Client: The target is YchF, a ribosome-binding ATPase from Salmonella enterica, possibly just one domain of it.

Target sequence: MRTFFTAGSDEDRAWTFHAGYKAPQAAGVIHTDFEKGFIKAEVYNCEDLFLYKTEQKVKEAGKLRMEGKEYVVQDGDIMHFRFNV

Starting nanobody: DVQLVESGGGLVQPGGSLRLSCAYSGSSVRLGIADWYRQAPGKERELVAGIKTNLRTGADSTNYADSVKGRFTISRDSAKNTVYLQMNSLKPEDTAVYYCNALLFRGRTLSNYWGQGTQVTVSS

Predicted complex (target, then binder):
Amino acid sequence: MRTFFTAGSDEDRAWTFHAGYKAPQAAGVIHTDFEKGFIKAEVYNCEDLFLYKTEQKVKEAGKLRMEGKEYVVQDGDIMHFRFNV
Amino acid sequence: DVQLVESGGGLVQPGGSLRLSCAYSGSSVRLGIADWYRQAPGKERELVAGIKTNLRTGADSTNYADSVKGRFTISRDSAKNTVYLQMNSLKPEDTAVYYCNALLFRGRTLSNYWGQGTQVTVSS
């Protein structure tokens, strides 16, 4: 079992997922309706956040990525999902 | 900016009731999911109750920790941008700080928010 986080303004929330999940499947962990509505996610990893200290510095380092439906979610990913709603 | 504010905590006798509120502020926000967590001193934060919206139909689904089933009820009022936790038949082991967590849509983007917590104390 591995962990991804939903991004927030102050504190993130952890979610448990199985290795090999793609981004829509990870969204489905939050809510089953979210898998089908997935468009894309902004993704960075907590290891890069630890290294660069802030989300802005992570972005400046080129580690904040826009990922689509085929992205395989990694342990420690911090994700900001966008949906067709 | 979006904020979550819990209220309704307090001191209550065993067997009593309290209703917690979690109000979320912000123009044009829609609830995706909300959960109530609690944390007693020296313990890990635990999930108490959750509510998930069906964005198409508006019908909600709910889930509860085994320790609170039949005593606690999660609900929401979308007109008031508020999630509730009705707590009945309270026991001393329900004593904790209760936190609201919500994932809210602003447009197409789902973002995570936590409230500050509200203390519930169940004591003789």
């Amino acid at each position: 079992m591995r962990t991804f986080f939903t991004a927030g303004s102050d504190e993130d929330r952890a979610w448990t997922f199985h290795a090999g999940y793609k981004a829509p499947q990870a969204a489905g962990v939050i809510h089953t309706d979210f898998e089908k509505g997935f468009i894309k996610a902004e993704v960075y990893n907590c290891e890069d956040l630890f290294l660069y200290k802030t989300e802005q510095k992570v972005k400046e380092a080129g580690k904040l990525r826009m990922e689509g439906k085929e992205y395989v979610v990694q342990d420690g990913d911090i994700m900001h999902f966008r949906f067709n709603v | 900016d979006v904020q979550l504010v819990e209220s309704g905590g307090g001191l209550v006798q065993p067997g009593g009731s309290l209703r917690l509120s979690c109000a979320y502020s912000g123009s044009s926000v829609r609830l995706g999911i909300a959960d109530w967590y609690r944390q007693a001193p020296g313990k890990e934060r635990e999930l108490v109750a959750g509510i998930k919206t069906n964005l198409r139909t508006g019908a909600d689904s709910t889930n509860y920790a085994d320790s609170v089933k039949g005593r606690f009820t999660i609900s929401r009022d979308s007109a008031k941008n508020t999630v509730y936790l009705q707590m009945n038949s309270l026991k001393p082991e329900d004593t904790a700080v209760y936190y609201c967590n919500a994932l809210l849509f602003r447009g197409r983007t789902l973002s995570n928010y936590w409230g500050q917590g509200t203390q519930v104390t169940v004591s003789s």

What does the site look like?

Consultant: The target offers hydrophobic side chains, including Trp15, Ile30, Phe34 and Phe83, a strand edge at Phe81 and Phe83 that pairs with the binder's CDR3, and charges at Glu11 and Arg13. Numbering is sequential along each chain, not by antibody convention. All structures and binding effects here are computed predictions, not experimental findings.

Client: With the starting design as the template, what do D35Q, N54H and L110V do?

Consultant: Binder Asp35 forms a salt bridge with target Arg13, Asn54 grazes target His31 and Asp33, and Leu110 rests against target Phe34 and Phe83 while pairing backbones with Phe81. The variant is predicted to bind far worse, and no reliable complex emerges. Losing the charge pair or shortening the leucine could be responsible.

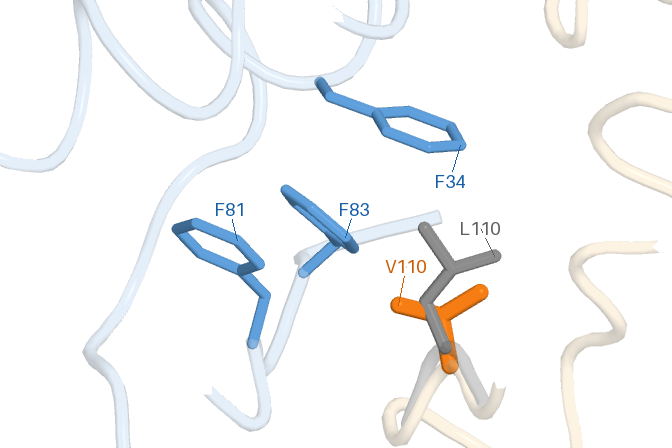
L110V near target Phe34, Phe81 and Phe83, with the old side chain gray, the new one orange and target residues blue. These views use one predicted model apiece and draw its polar contacts as dashes; the text follows the consensus of the predictions, so the two can differ.

Client: What about K52R, N54K and T109Y?

Consultant: In CDR2, Lys52 hydrogen-bonds to the target's Ile30 backbone and leans on His31, which Asn54 only brushes. In CDR3, Thr109 touches target His80. These substitutions are predicted to improve binding, so this becomes the template. Arg52 keeps the lysine's contacts despite nearing the positive target Arg13, Lys54 grazes target Asp33, and Tyr109 covers target His80 and Arg82. Binder Ile33 also gains packing, so a snugger fit may help, but no substitution can be credited alone.

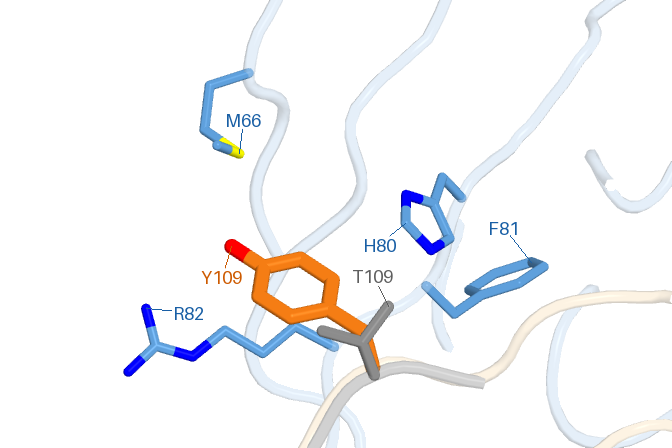
T109Y beside target Met66, His80, Phe81 and Arg82.

Client: And L103Q with Y109T?

Consultant: Binder Leu103 sits against target Thr6, Trp15 and Ile30, and Tyr109 against His80 and Arg82. The variant is expected to be a much stronger binder and is the new template. Gln103 stays on Trp15 and hydrogen-bonds to Thr6, while the restored Thr109 makes only glancing contact. Glutamine plausibly suits this partly polar spot by partnering a hydroxyl, although the reversion may contribute too.

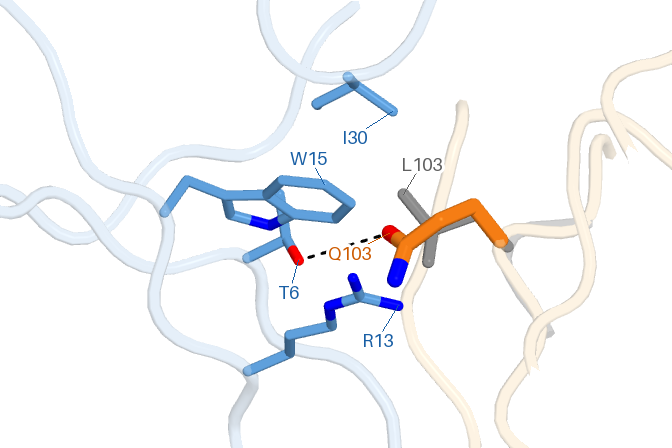
L103Q among target Thr6, Arg13, Trp15 and Ile30.

Client: How do R52N, L55A and F105L fare?

Consultant: Binder Arg52 engages target Ile30 and His31, Leu55 lies on target Asp33 and Phe34, and Phe105 meets target Phe34 and Phe83. This is a far poorer predicted binder, with no dependable placement. All three side chains shrink, probably leaving the target's helical patch poorly covered.

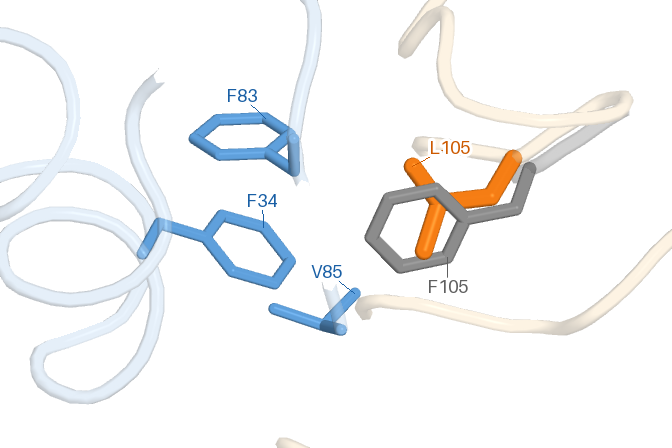
F105L near target Phe34, Phe83 and Val85.

Client: What does I33V do alone?

Consultant: Ile33, in CDR1, contacts target Trp15 and His31. Predicted binding is essentially unchanged, so the template keeps isoleucine. Valine touches target Ile30, His31 and Phe34, suggesting that a smaller branched side chain can find comparable packing.

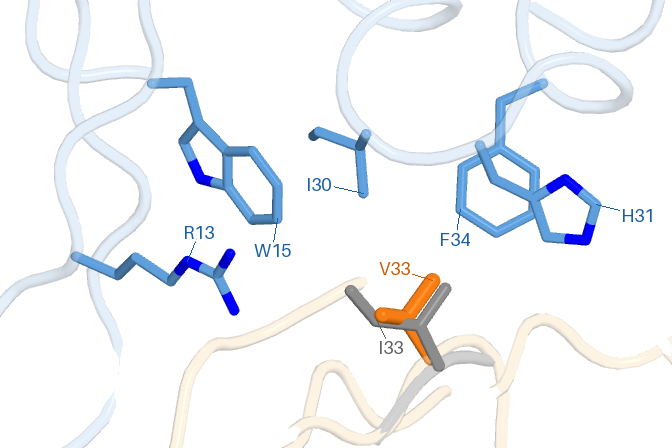
I33V among target Trp15, Ile30, His31 and Phe34.

Client: And I33L, L110G and S111P?

Consultant: Binder Ile33 touches target Trp15 and His31, Leu110 nestles against target Ile30, Phe34 and Phe83, and Ser111 skims target Ala7, Gly8 and His80. The combination is predicted to impair binding severely, leaving no trustworthy complex. Glycine removes a hydrophobic side chain and proline restricts the backbone, which could upset CDR3's pairing with target Phe81.

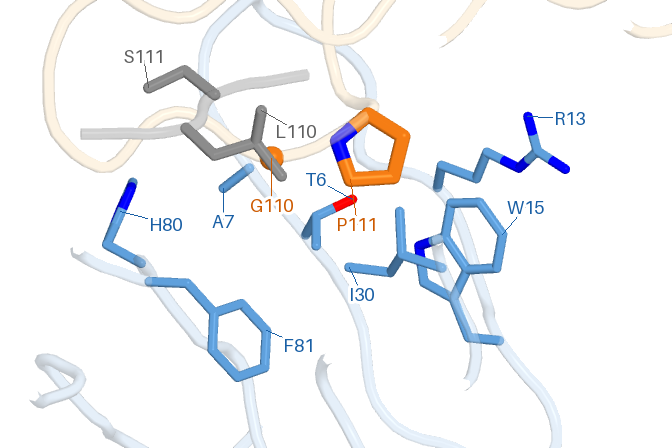
L110G and S111P, laid onto the template's pose, near target Ala7, Ile30, His80 and Phe81.

Client: What happens with R56S, F105Q and T109S?

Consultant: Binder Arg56 has no lasting target contact, Phe105 meets target Phe34 and Phe83, and Thr109 grazes target Phe81 and Arg82. A much weaker binder is expected, and its position is uncertain. Losing the aromatic ring is the likeliest cause, since the other residues touch so little.

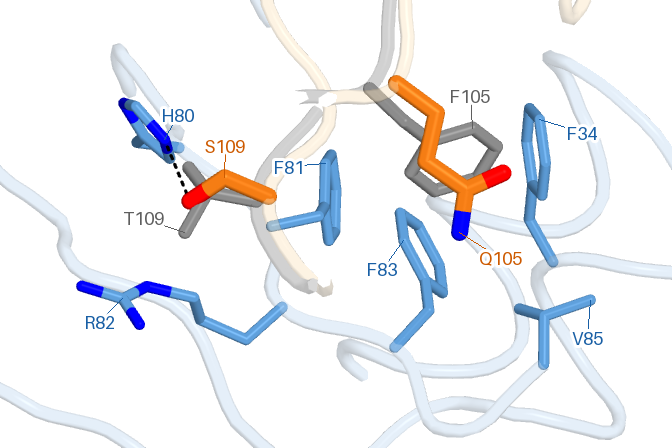
F105Q and T109S near target Phe34, Phe81, Arg82 and Phe83.

Client: Suppose F105Q comes with T53Y and R108K?

Consultant: Alongside Phe105's aromatic contacts, binder Thr53 and Arg108 use their backbones to hydrogen-bond with target His31 and Phe83, respectively. This variant is also predicted to bind far worse. Tyr53 and Lys108 preserve their predecessors' contacts, but Gln105 leaves target Phe34 and scarcely reaches Phe83 and Val85. That again implicates the ring, without isolating it.

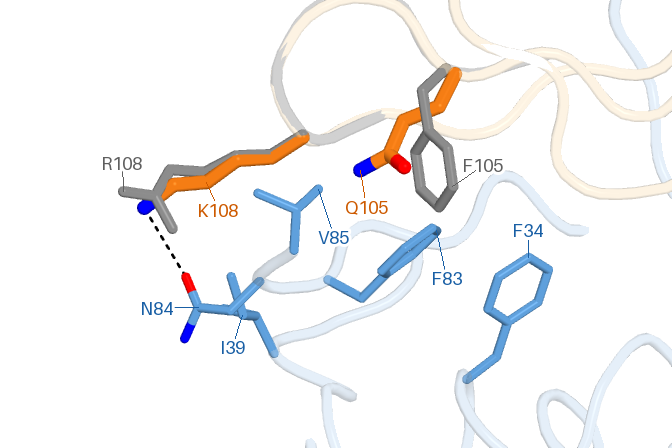
R108K and F105Q near target Phe34, Phe83, Asn84 and Val85.

Client: And R56S by itself?

Consultant: Arg56, in CDR2, has no consistent partner on the target. The variant is predicted to bind about equally well, and the template stands. Serine finds no partner either, so this substitution probably did not drive the earlier decline with F105Q and T109S.

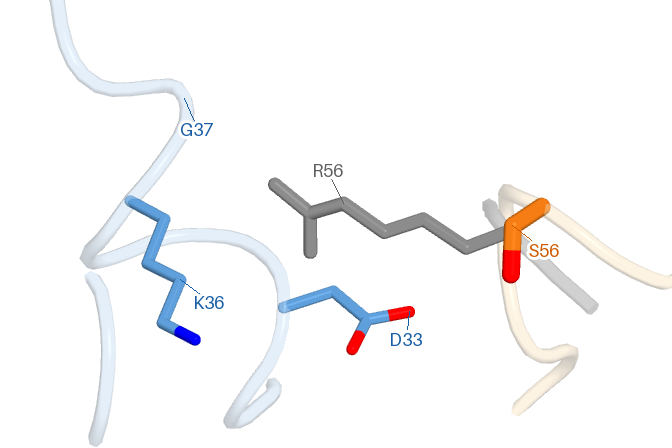
R56S with target Asp33, Lys36 and Gly37.

Client: What about I33W and S111G?

Consultant: Binder Ile33 lies against target Trp15 and His31, while Ser111 lightly touches target Ala7, Gly8 and His80. The pair is predicted to impair binding greatly, and no clear arrangement results. Tryptophan may be too bulky for a space that accepts isoleucine or valine, and glycine may loosen CDR3.

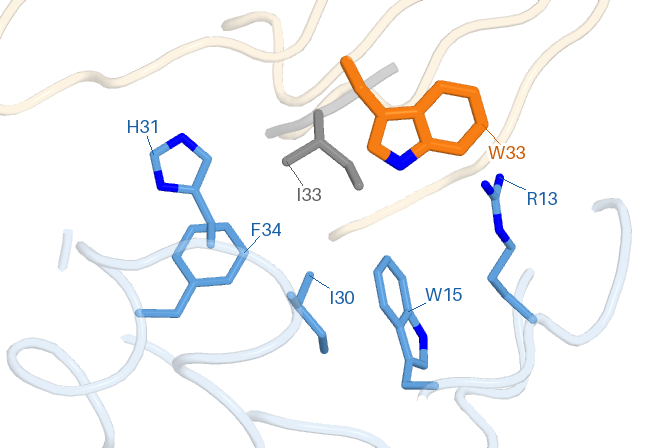
I33W among target Trp15, Ile30, His31 and Phe34.

Client: How does R52F compare?

Consultant: Binder Arg52 donates a hydrogen bond to the target's Ile30 backbone and rests on His31. Phenylalanine makes a much poorer predicted binder that cannot be placed reliably. Lysine and arginine both supply that bond, so a long, flexible donor seems important.

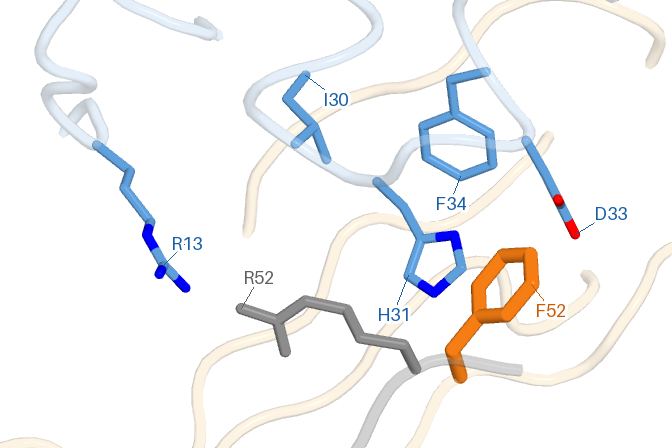
R52F near target Arg13, Ile30, His31 and Asp33.

Client: And Q103D?

Consultant: Binder Gln103 hydrogen-bonds to target Thr6 and lies against Trp15. With aspartate, the design is predicted to bind far worse, and there are no dependable contacts to inspect. Leucine and glutamine are both accommodated, so the likely problem is burying a shorter, charged side chain beside the tryptophan.

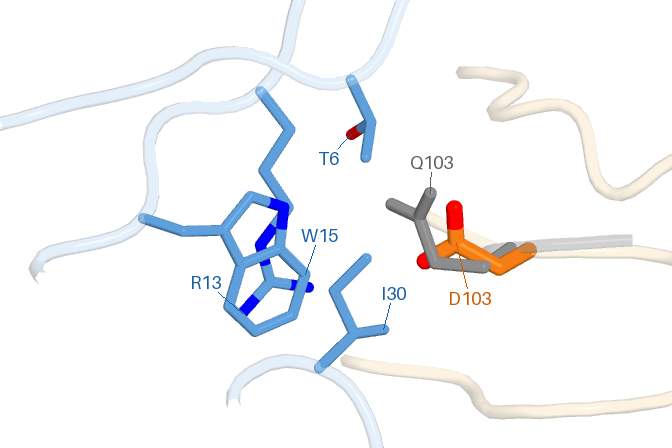
Q103D among target Thr6, Arg13, Trp15 and Ile30.

Client: What do F105Y and L110K do?

Consultant: Both binder residues contact target Phe34 and Phe83, and Leu110 also reaches Ile30. The variant is expected to be a far weaker binder, with no settled docking. Lysine would bring charge into a hydrophobic cluster, and tyrosine's hydroxyl might also fit badly, but their effects cannot be separated.

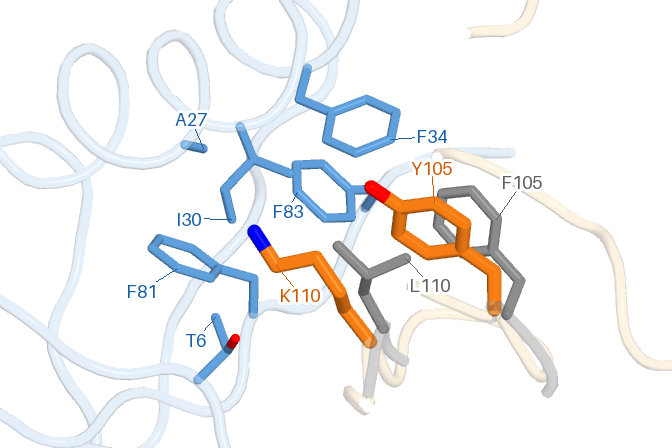
L110K and F105Y, laid onto the template's pose, near target Ile30, Phe34, Phe81 and Phe83.

Client: What about S111Y?

Consultant: Binder Ser111 only skims target Ala7, Gly8 and His80. Tyrosine is predicted to improve binding and joins the template. Its ring settles against Gly8 and His80, probably filling space that serine leaves open. Elsewhere, binder Arg30, Ile33 and Thr109 gain contact with target Val85, Phe34 and His80, respectively, while Arg108 loses its packing against target Phe83.

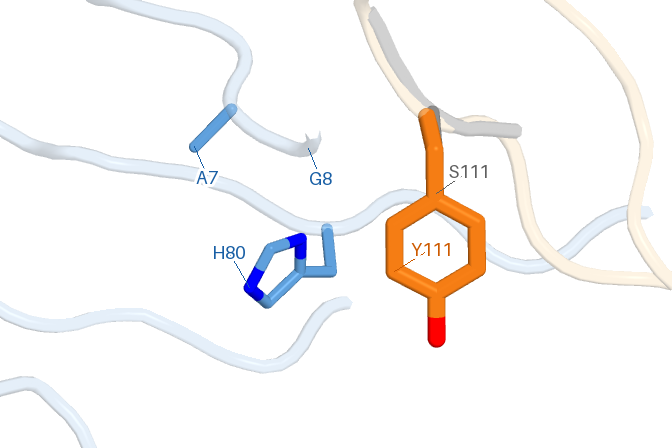
S111Y beside target Ala7, Gly8 and His80.

Client: How about I33L, T53S and L55D?

Consultant: Binder Ile33 now touches target Trp15, Ile30, His31 and Phe34. Thr53 bonds through its backbone to target His31, and Leu55 covers target Asp33, Phe34 and Val85. The result is a poorer predicted binder. Ser53 keeps the bond, but Leu33 retains only Ile30, and Asp55 hardly reaches Asp33. Lost hydrophobic packing and repulsion between the aspartates are plausible causes.

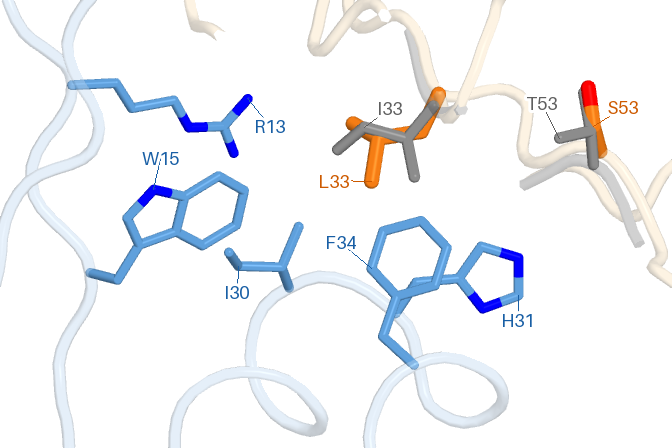
I33L and T53S near target Trp15, Ile30, His31 and Phe34.

Client: And R52Y with T53S?

Consultant: Binder Arg52 bonds to the target's Ile30 backbone, and Thr53 to its His31. Together the substitutions are predicted to impair binding sharply. Tyr52 contacts target His31 and Phe34 and hydrogen-bonds to Asp33, but Ser53 disengages and binder Ile33 loses target Trp15 and Ile30. Since serine kept its bond in the previous variant, the tyrosine may be displacing the loop.

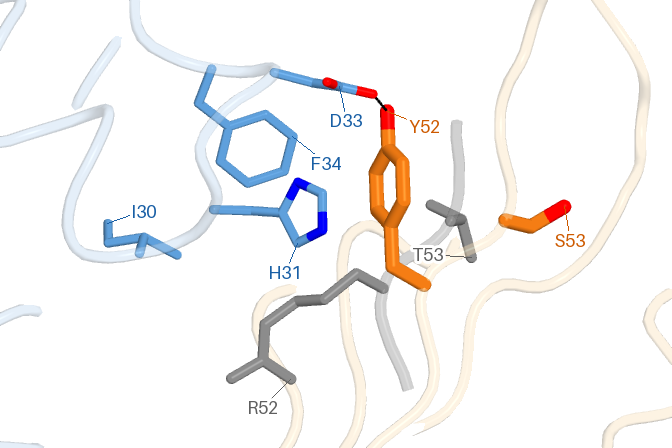
R52Y and T53S near target Ile30, His31, Asp33 and Phe34.

Client: What does Y111T do?

Consultant: Binder Tyr111 lies against target Gly8 and His80. Threonine is expected to give a much weaker binder. It merely brushes target Ala7 and Gly8, and binder Lys54 loses a salt bridge to target Asp33. Like serine, threonine appears too small to span this surface.

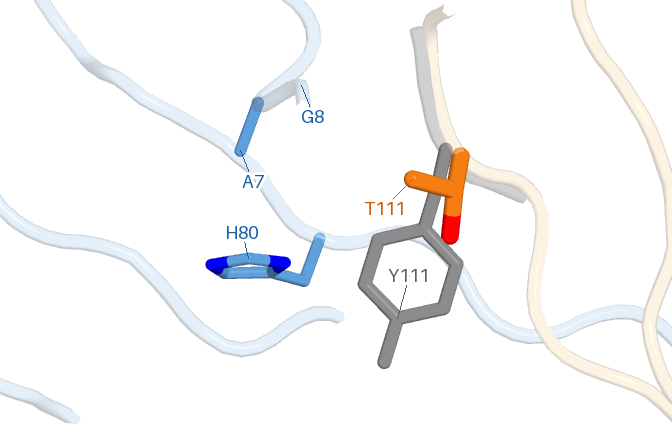
Y111T beside target Ala7, Gly8 and His80.

Client: And G32R, T53D and F105L?

Consultant: Binder Gly32 grazes target His31 and Phe34, Thr53 bonds to that histidine, and Phe105 contacts target Phe34, Phe83 and Val85. The variant is predicted to bind far worse. Arg32 gains a salt bridge to target Asp33 and touches Phe34, and Asp53 keeps the backbone bond. However, Leu105 makes little contact, and binder Ile33 loses target Trp15 and Phe34. The new charge pair apparently cannot replace that packing.

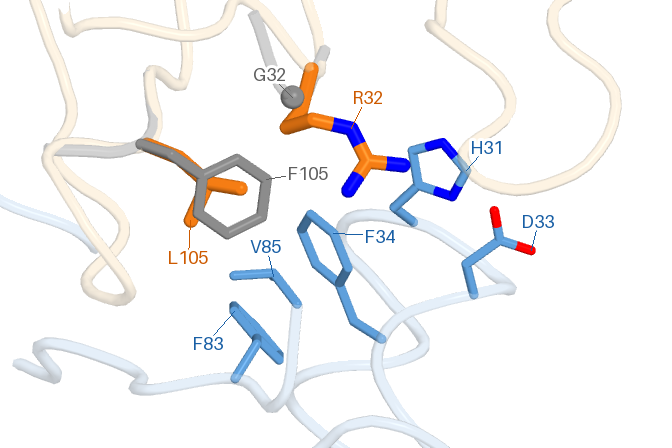
F105L and G32R near target His31, Asp33, Phe34, Phe83 and Val85.

Client: Which design is best overall?

Consultant: The template carrying K52R, N54K, L103Q and S111Y is predicted to bind far better than the starting nanobody, with a confidently modelled interface.

Final sequence: DVQLVESGGGLVQPGGSLRLSCAYSGSSVRLGIADWYRQAPGKERELVAGIRTKLRTGADSTNYADSVKGRFTISRDSAKNTVYLQMNSLKPEDTAVYYCNAQLFRGRTLYNYWGQGTQVTVSS

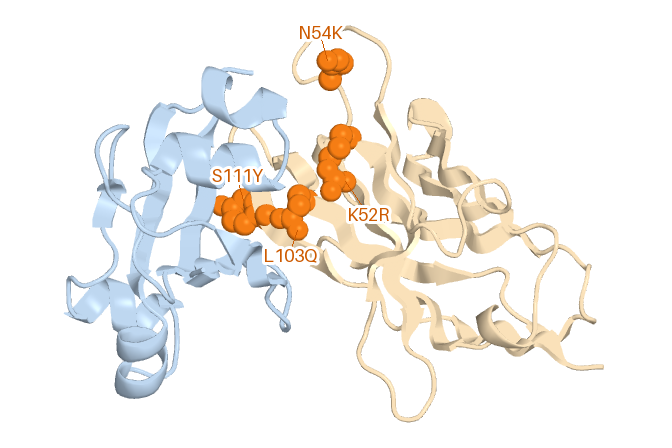
The final complex, with the target pale blue, the binder pale orange and side chains that differ from the start as orange spheres.

Client: So what does this target want from a binder?

Consultant: The predictions favor hydrophobic coverage around target Phe34 and Phe83, supplied by binder Phe105, Leu110 and Leu55, with isoleucine or valine at 33. Support for the first three comes from combined substitutions. They also favor a long hydrogen-bond donor at binder position 52, neutral glutamine at 103 facing target Thr6 and Trp15, and tyrosine at 111 across target Gly8 and His80.

The best design retains CDR3's backbone pairing and the salt bridges from binder Asp35 and Arg45 to target Arg13 and Glu11, while binder position 56 tolerates serine. On the binder, the predictions argue against aromatics at 52, aspartate at 103 and small residues at 111, and more tentatively against bulk at 33, charge at 55 or 110, and losing the ring at 105.